The target is FAD assembly factor SdhE from Gammaproteobacteria.

Target sequence: MSADADAELRRLRWRCRRGMRELDQLLLRYLDRCWAAADDAERSVFLRLLDSEDDRLWRWFMGREAPQDAQLAGLVARVLDLPP

Starting minibinder sequence: QSHEEREAFVLLLQWVAWRSHRLWKLYRNYDDEDEIRRKFEELWEDLRREFESKVSEELLEEGREELLRFLEFQLETLRERRRRQ

Structure prediction before any mutation:
Amino acid sequence: MSADADAELRRLRWRCRRGMRELDQLLLRYLDRCWAAADDAERSVFLRLLDSEDDRLWRWFMGREAPQDAQLAGLVARVLDLPP
Amino acid sequence: QSHEEREAFVLLLQWVAWRSHRLWKLYRNYDDEDEIRRKFEELWEDLRREFESKVSEELLEEGREELLRFLEFQLETLRERRRRQ
């Protein structure tokens, strides 16, 4: 693995750690299971997901709000399809 | 709350999210809201049994509230779509 790819994954893991363990686990589960096989389009959507505020992410994952963006909504559903 | 209890509660919330999402995917096209509610109550009873020895009654109630808030939001969204059609 290149040093650039390794550094990117460390930065992404840091961005997944929001300080709420329930949320951290959902985001890290995607990163650990899906990121390596994801194409550039899906990766771009995940980066946009990580830019979202924590309370919004939590409402999306708990099904209390749907993202307005269809790509974000699809990615949220993909994360929720991953068993704990 | 002990560390073990906190970890069990975190896991409970993960299962609430995952199982509610899967169950809603199966039932979101059904017309019978009472049947949908019964399925979600069955889901909660399964989760309660799995976690009742691991977390306090207070934390169980929090998990139940999360599941019900998910369901009520989905049902309200579905009703809104039907009114617009």

All structures and binding changes described here are computational predictions, and none has been checked by experiment.

The first round swaps Trp15, in helix 1 of the binder. Once W15D is in the sequence, predicted affinity is far lower. The tryptophan rests against target Pro84, whereas the aspartate variant has no reliably modelled position on the target. Aromatic rings pair well with proline, and a small, charged side chain is probably a poor substitute. The starting design remains the parent sequence.

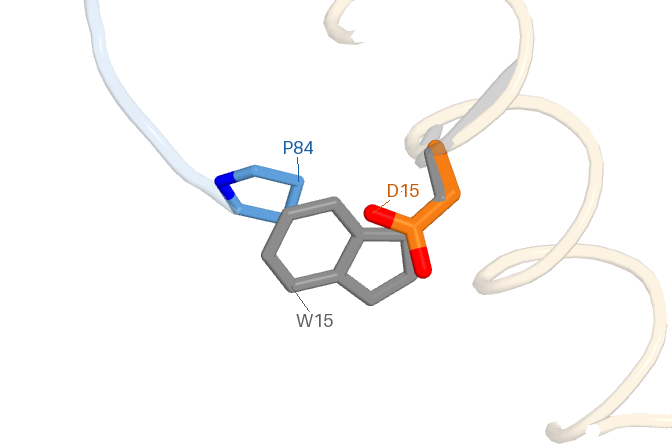
W15D beside target Pro84, with the old side chain in gray, the new one in orange and the target in blue. Each close-up shows one of several predicted models, with close polar atoms joined by dashes; the description keeps to bonds found in a majority of the models.

The binder bearing H21L is predicted to engage the target far less tightly than the parent sequence does. Binder His21, in helix 1, lies against target Ala77 and Leu80 and hydrogen-bonds to target Asp81. With leucine, no dependable binding arrangement emerges. Leucine offers nonpolar surface but no side-chain hydrogen bond, which may be what is missing.

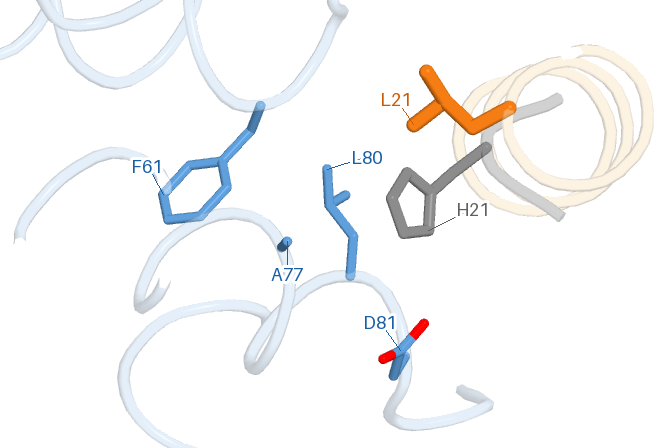
H21L laid onto the parent's pose, with target Phe61, Ala77, Leu80 and Asp81.

The R69G variant is a keeper, predicted to bind the target far better. Binder Arg69, in helix 3, presses against target Arg64, putting two positive charges side by side, while glycine only grazes that residue. The backbone of binder Glu65 now hydrogen-bonds to target Arg64, and another close pairing of like charges, binder Arg6 with target Arg21, disappears. Relief of repulsion is the likely benefit. This variant becomes the parent sequence.

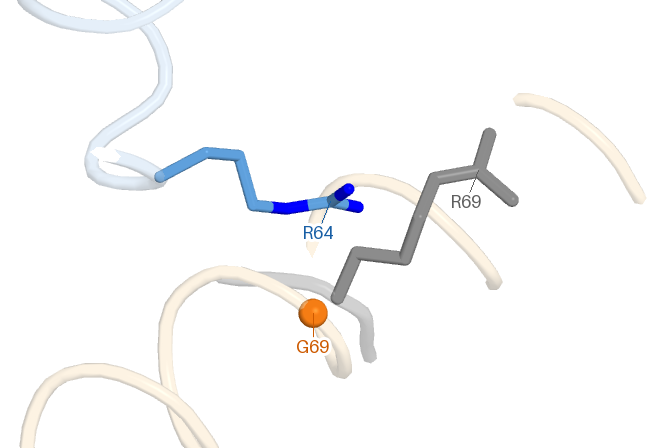
R69G beside target Arg64.

The binder is next altered by H21K, and its modelled grip on the target is greatly loosened. In the parent sequence, His21 touches target Ala77, Leu80 and Asp81 and still hydrogen-bonds to the aspartate. Lysine could in principle pair with that acid, yet the variant cannot be placed on the target with any certainty. Taken with the leucine result, this suggests that the site needs histidine's combination of a flat ring and hydrogen bonding.

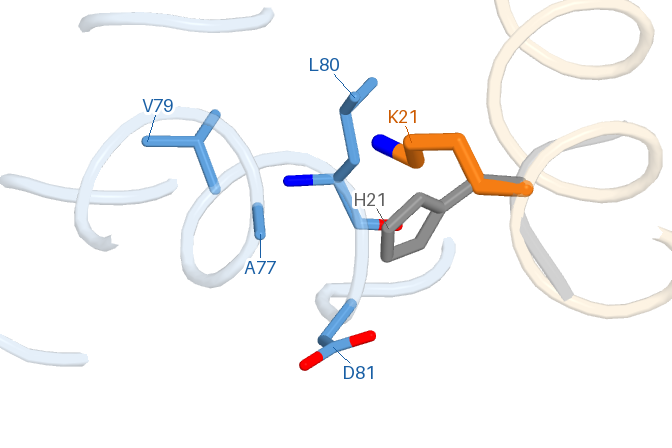
H21K laid onto the parent's pose, with target Ala77, Val79, Leu80 and Asp81.

Once Q14E is in the sequence, affinity is expected to be far lower. Binder Gln14, in helix 1, hydrogen-bonds to target Arg29 and to the backbone of target Glu22. Glutamate forms a salt bridge with that arginine, touches target Gln25 and retains the contact with target Pro84, but the backbone bond is gone. Glutamine's amide can donate a hydrogen bond and a charged carboxylate cannot, so the salt bridge apparently fails to repay that loss.

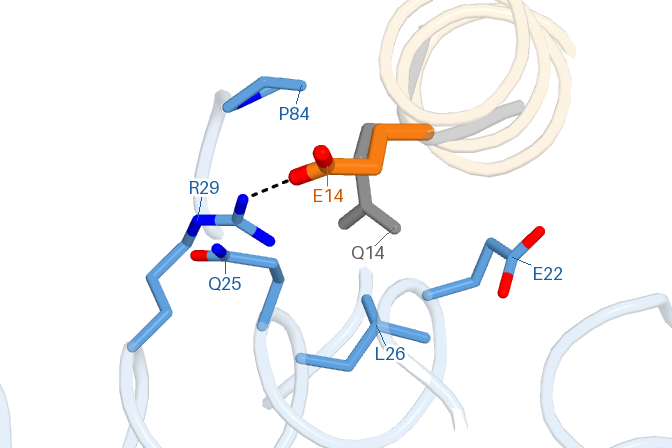
Q14E among target Glu22, Gln25, Leu26, Arg29 and Pro84.

The binder bearing F70A is computed to engage the target more tightly than the parent sequence does. At this helix 3 position, both phenylalanine and alanine sit against Gly63 in a target loop. With alanine, binder Val16 reaches target Met62 and binder Phe73 reaches target Ala66. Meanwhile binder Trp18 leaves target Leu82, and binder Gln74 loses its hydrogen bond to the backbone of target Gly63. A smaller side chain may let the loop settle more comfortably against the binder. F70A joins R69G in the parent sequence.

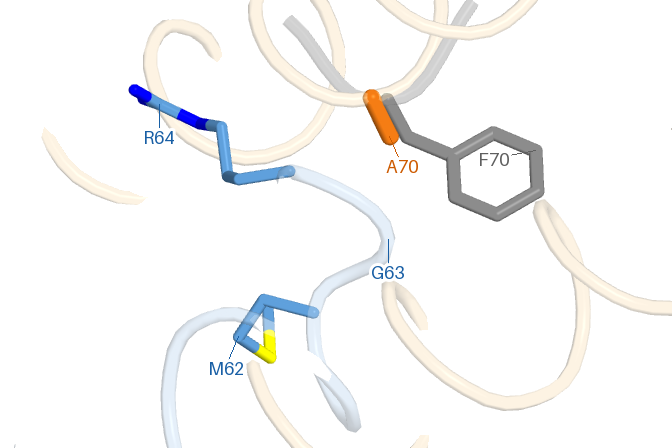
F70A beside target Met62, Gly63 and Arg64.

The F9Q variant is one to keep, with better predicted binding. Binder Phe9, in helix 1, only brushes target Glu22, and glutamine makes no lasting contact with the target. Nearby, binder Arg6 gains a salt bridge with target Glu22. Binder Ala17 parts from target Met62, binder Phe73 parts from target Gly63, and binder Trp18 loses its hydrogen bond to the backbone of target Asp81. The new salt bridge may help, but these mixed changes do not fully explain the gain. F9Q is carried forward.

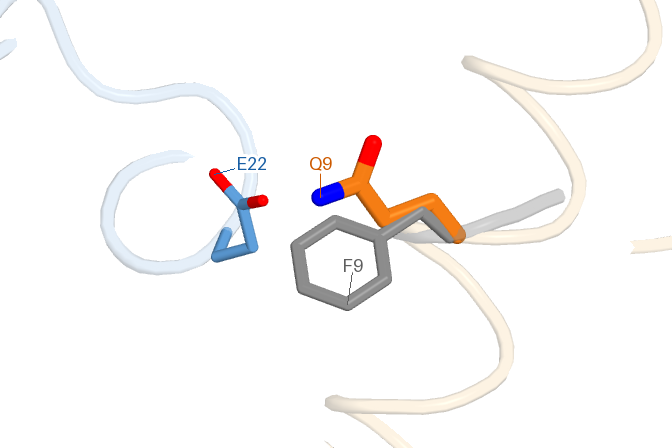
F9Q near target Glu22.

The binder is altered by A70W, which greatly loosens its predicted grip. Where alanine touches only target Gly63, tryptophan also lies against target Met62 and hydrogen-bonds to its backbone. Binder Trp18 regains its contacts with target Asp81 and Leu82. However, the contacts that arrived with alanine, binder Val16 on target Met62 and binder Phe73 on target Ala66, are lost. Bulk here seems to disturb the fit along the loop, even though the larger residue makes more contacts of its own.

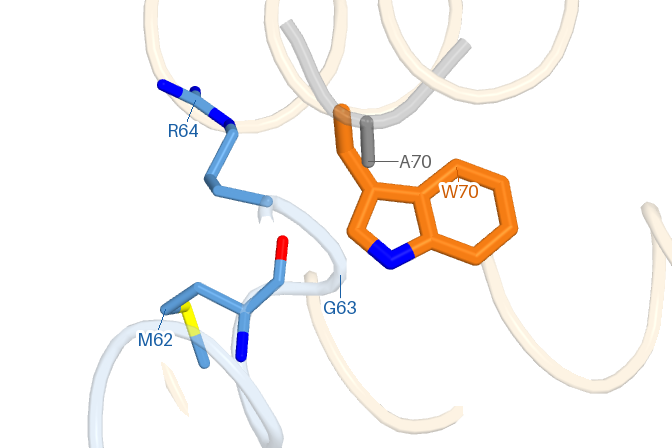
A70W beside target Met62, Gly63 and Arg64.

Once V10I is in the sequence, computed affinity is about the same. Valine and isoleucine at this helix 1 position both rest on target Arg21 and Glu22. The site appears to have room for the extra carbon without gaining from it, and the parent sequence keeps Val10.

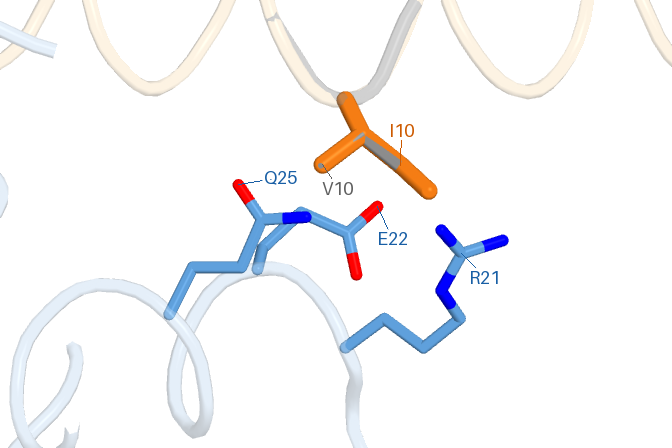
V10I with target Arg21, Glu22 and Gln25.

The binder bearing E65K is predicted to engage the target about as tightly as the parent sequence does. Binder residue 65, in helix 3, hydrogen-bonds to target Arg64 through its own backbone both before and after the swap. That bond needs no particular side chain, which probably explains why reversing the charge matters so little. The binder keeps Glu65.

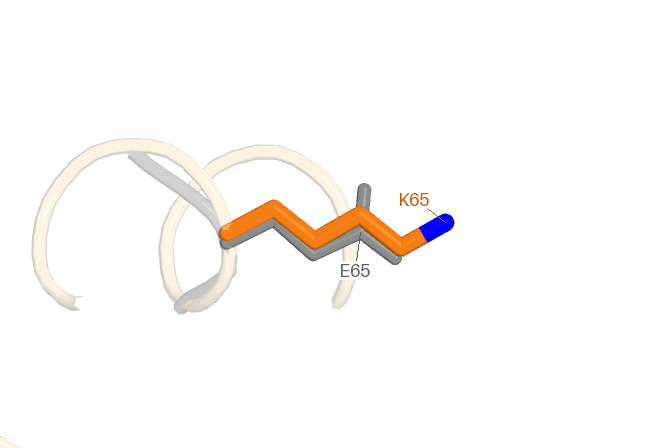
E65K on the binder, with no target residue close enough to be drawn.

The L13V variant brings no real gain or loss in predicted binding. Binder Leu13, in helix 1, nestles against target Glu22 and Trp58. Valine holds both contacts and adds target Met62, while binder Val16 loses touch with that methionine. This looks like an even trade of nonpolar contacts, and Leu13 stays.

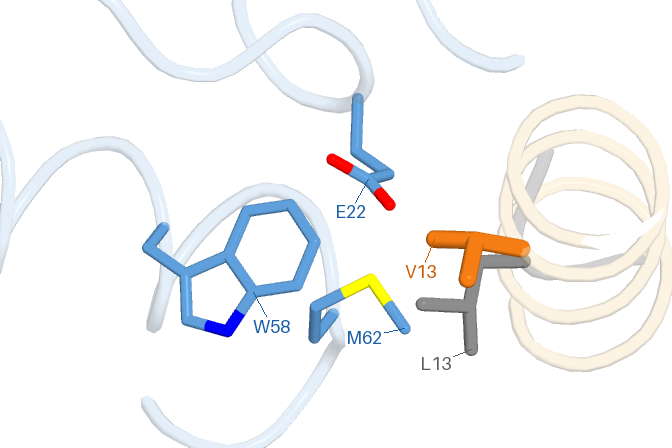
L13V with target Glu22, Trp58 and Met62.

The binder is altered by L13E, and its computed hold on the target is much weakened. Leucine's contacts with target Glu22 and Trp58 give way to a complex that cannot be modelled reliably. Glutamate would put a negative charge next to an acid and an aromatic ring, where repulsion and the cost of shedding water are both plausible penalties.

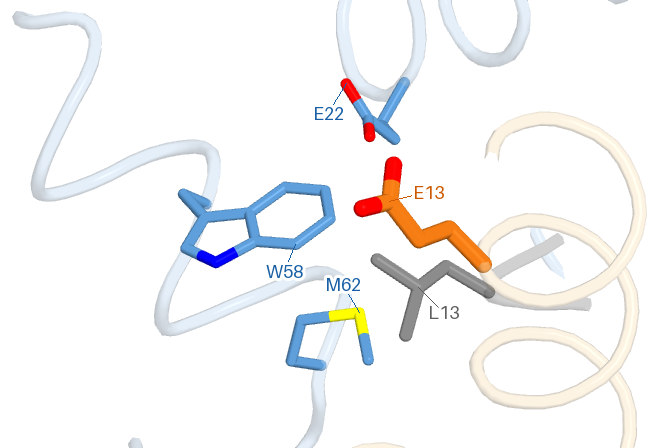
L13E laid onto the parent's pose, with target Glu22, Trp58 and Met62.

Once L13G is in the sequence, predicted affinity falls sharply. Glycine has no side chain to set against target Glu22 and Trp58, and the binder's placement becomes uncertain. Glycine may also destabilize helix 1. Since this swap adds no charge, it suggests that position 13 needs some nonpolar bulk in its own right.

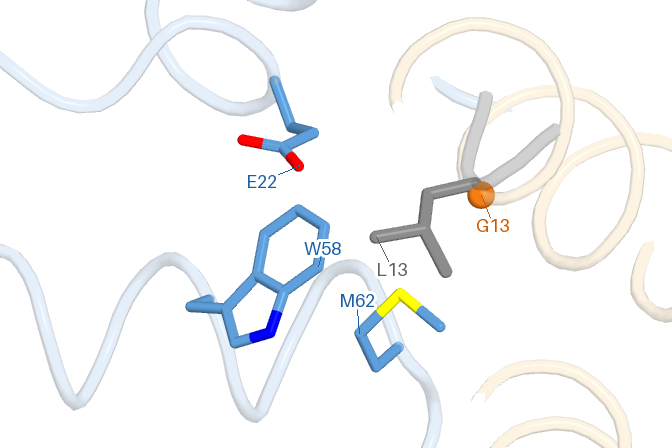
L13G with target Glu22, Trp58 and Met62.

The binder bearing A70S is expected to engage the target about as tightly as the parent sequence does. Serine keeps alanine's contact with target Gly63 and adds a hydrogen bond to its backbone. Set beside phenylalanine and tryptophan, this suggests that small size counts for more at position 70 than an extra bond. Ala70 is retained.

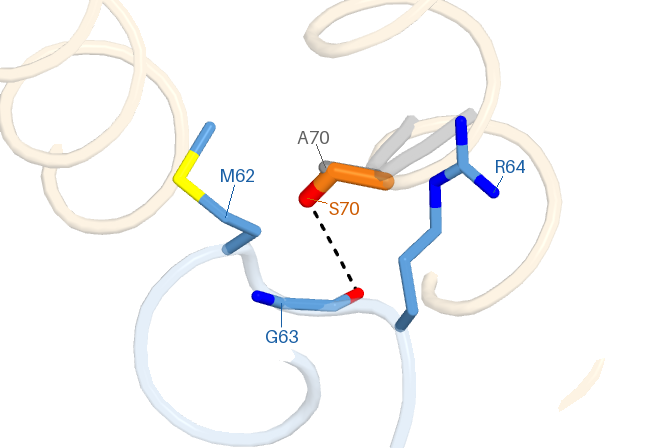
A70S beside target Met62, Gly63 and Arg64.

The S20Y variant is one to drop, predicted to bind the target far worse. Binder Ser20, in helix 1, only skims target Met62 and Gly63, whereas tyrosine presses on the glycine. Binder Trp18 recovers its hydrogen bond to the backbone of target Asp81, but binder Val16 and Phe73 lose target Met62 and Ala66, respectively. The same losses appear in the A70W round, so a large ring may be crowding the same loop from the other helix.

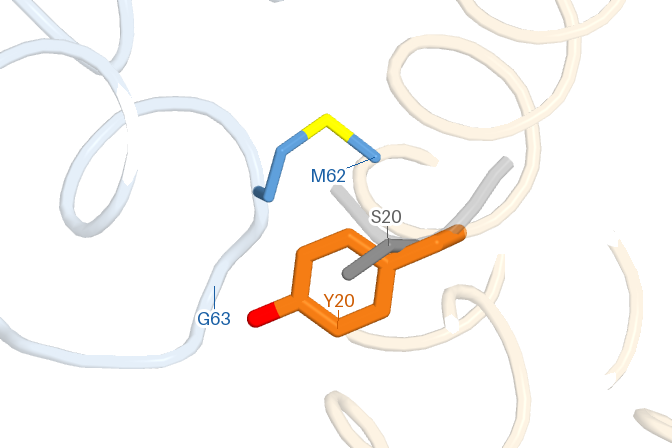
S20Y beside target Met62 and Gly63.

The binder is altered by W15F, and its modelled grip stays much as it was. Phenylalanine takes over tryptophan's contact with target Pro84. Binder Ala17 again touches target Met62 and binder Phe73 again touches target Gly63, without clear benefit. The contrast with aspartate suggests that either aromatic ring gives the proline enough nonpolar surface. The parent sequence keeps Trp15.

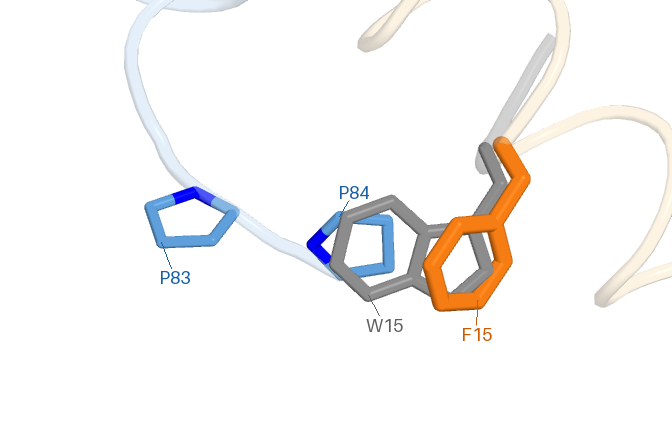
W15F beside target Pro83 and Pro84.

Once L13I is in the sequence, predicted affinity is essentially unchanged. Like valine, isoleucine keeps leucine's contacts with target Glu22 and Trp58 and picks up target Met62 as binder Val16 loses it. The backbone of binder Glu66 also gains a hydrogen bond to target Arg64. These branched, nonpolar residues seem interchangeable here, and Leu13 remains.

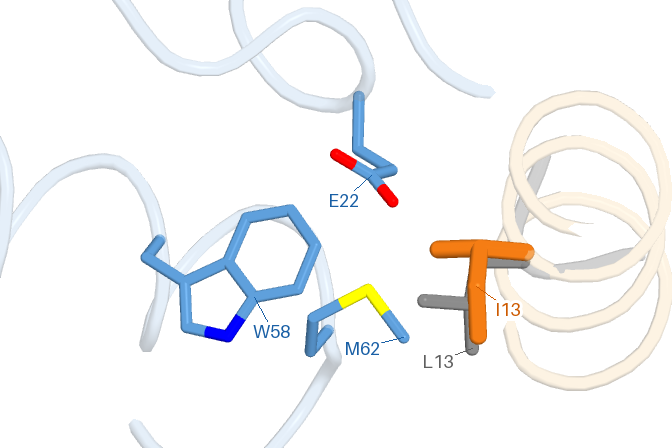
L13I with target Glu22, Trp58 and Met62.

The best design overall carries R69G, F70A and F9Q. It is predicted to bind far better than the starting design, and its interface is modelled with confidence.

Final sequence: QSHEEREAQVLLLQWVAWRSHRLWKLYRNYDDEDEIRRKFEELWEDLRREFESKVSEELLEEGREELLGALEFQLETLRERRRRQ

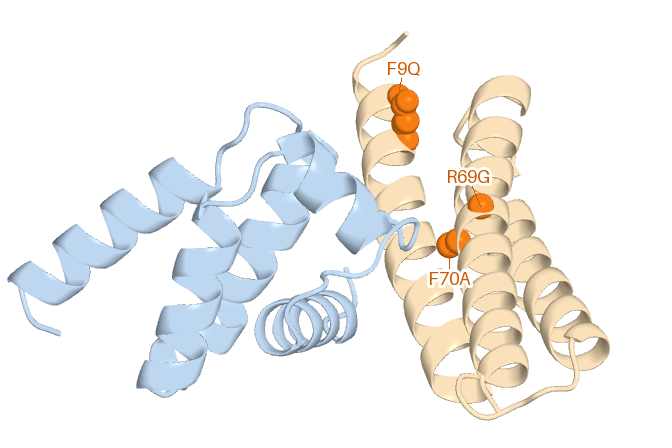
The whole final complex, with the target in pale blue, the binder in pale orange and the changes F9Q, R69G and F70A as orange spheres.

Against SdhE, the predictions favor a binder whose helix 1 carries most of the interface. Position 13 needs a branched, nonpolar side chain against target Glu22 and Trp58, and position 15 is well served by an aromatic ring on target Pro84. Position 14 favors glutamine, bonding to target Arg29 and the Glu22 backbone, while position 21 favors histidine beside target Ala77, Leu80 and Asp81. Valine or isoleucine suits position 10, and glutamine does better than phenylalanine at position 9. Binder Trp18 rests on target Pro83 and Pro84, and binder Arg6, Glu7 and Lys25 form salt bridges with target Glu22, Arg21 and Asp81, respectively, although no round tests these binder residues directly.

Along the target stretch from Met62 to Ala66, the predictions favor small binder residues: glycine at 69, alanine or serine at 70, and serine at 20. In that setting binder Val16 and Phe73 lie against this stretch, and binder Glu66 pairs with target Arg64. The predictions weigh against an arginine pressed onto target Arg64, large rings at binder positions 20 and 70, acids at 13, 14 and 15, glycine at 13, and leucine or lysine in place of binder His21.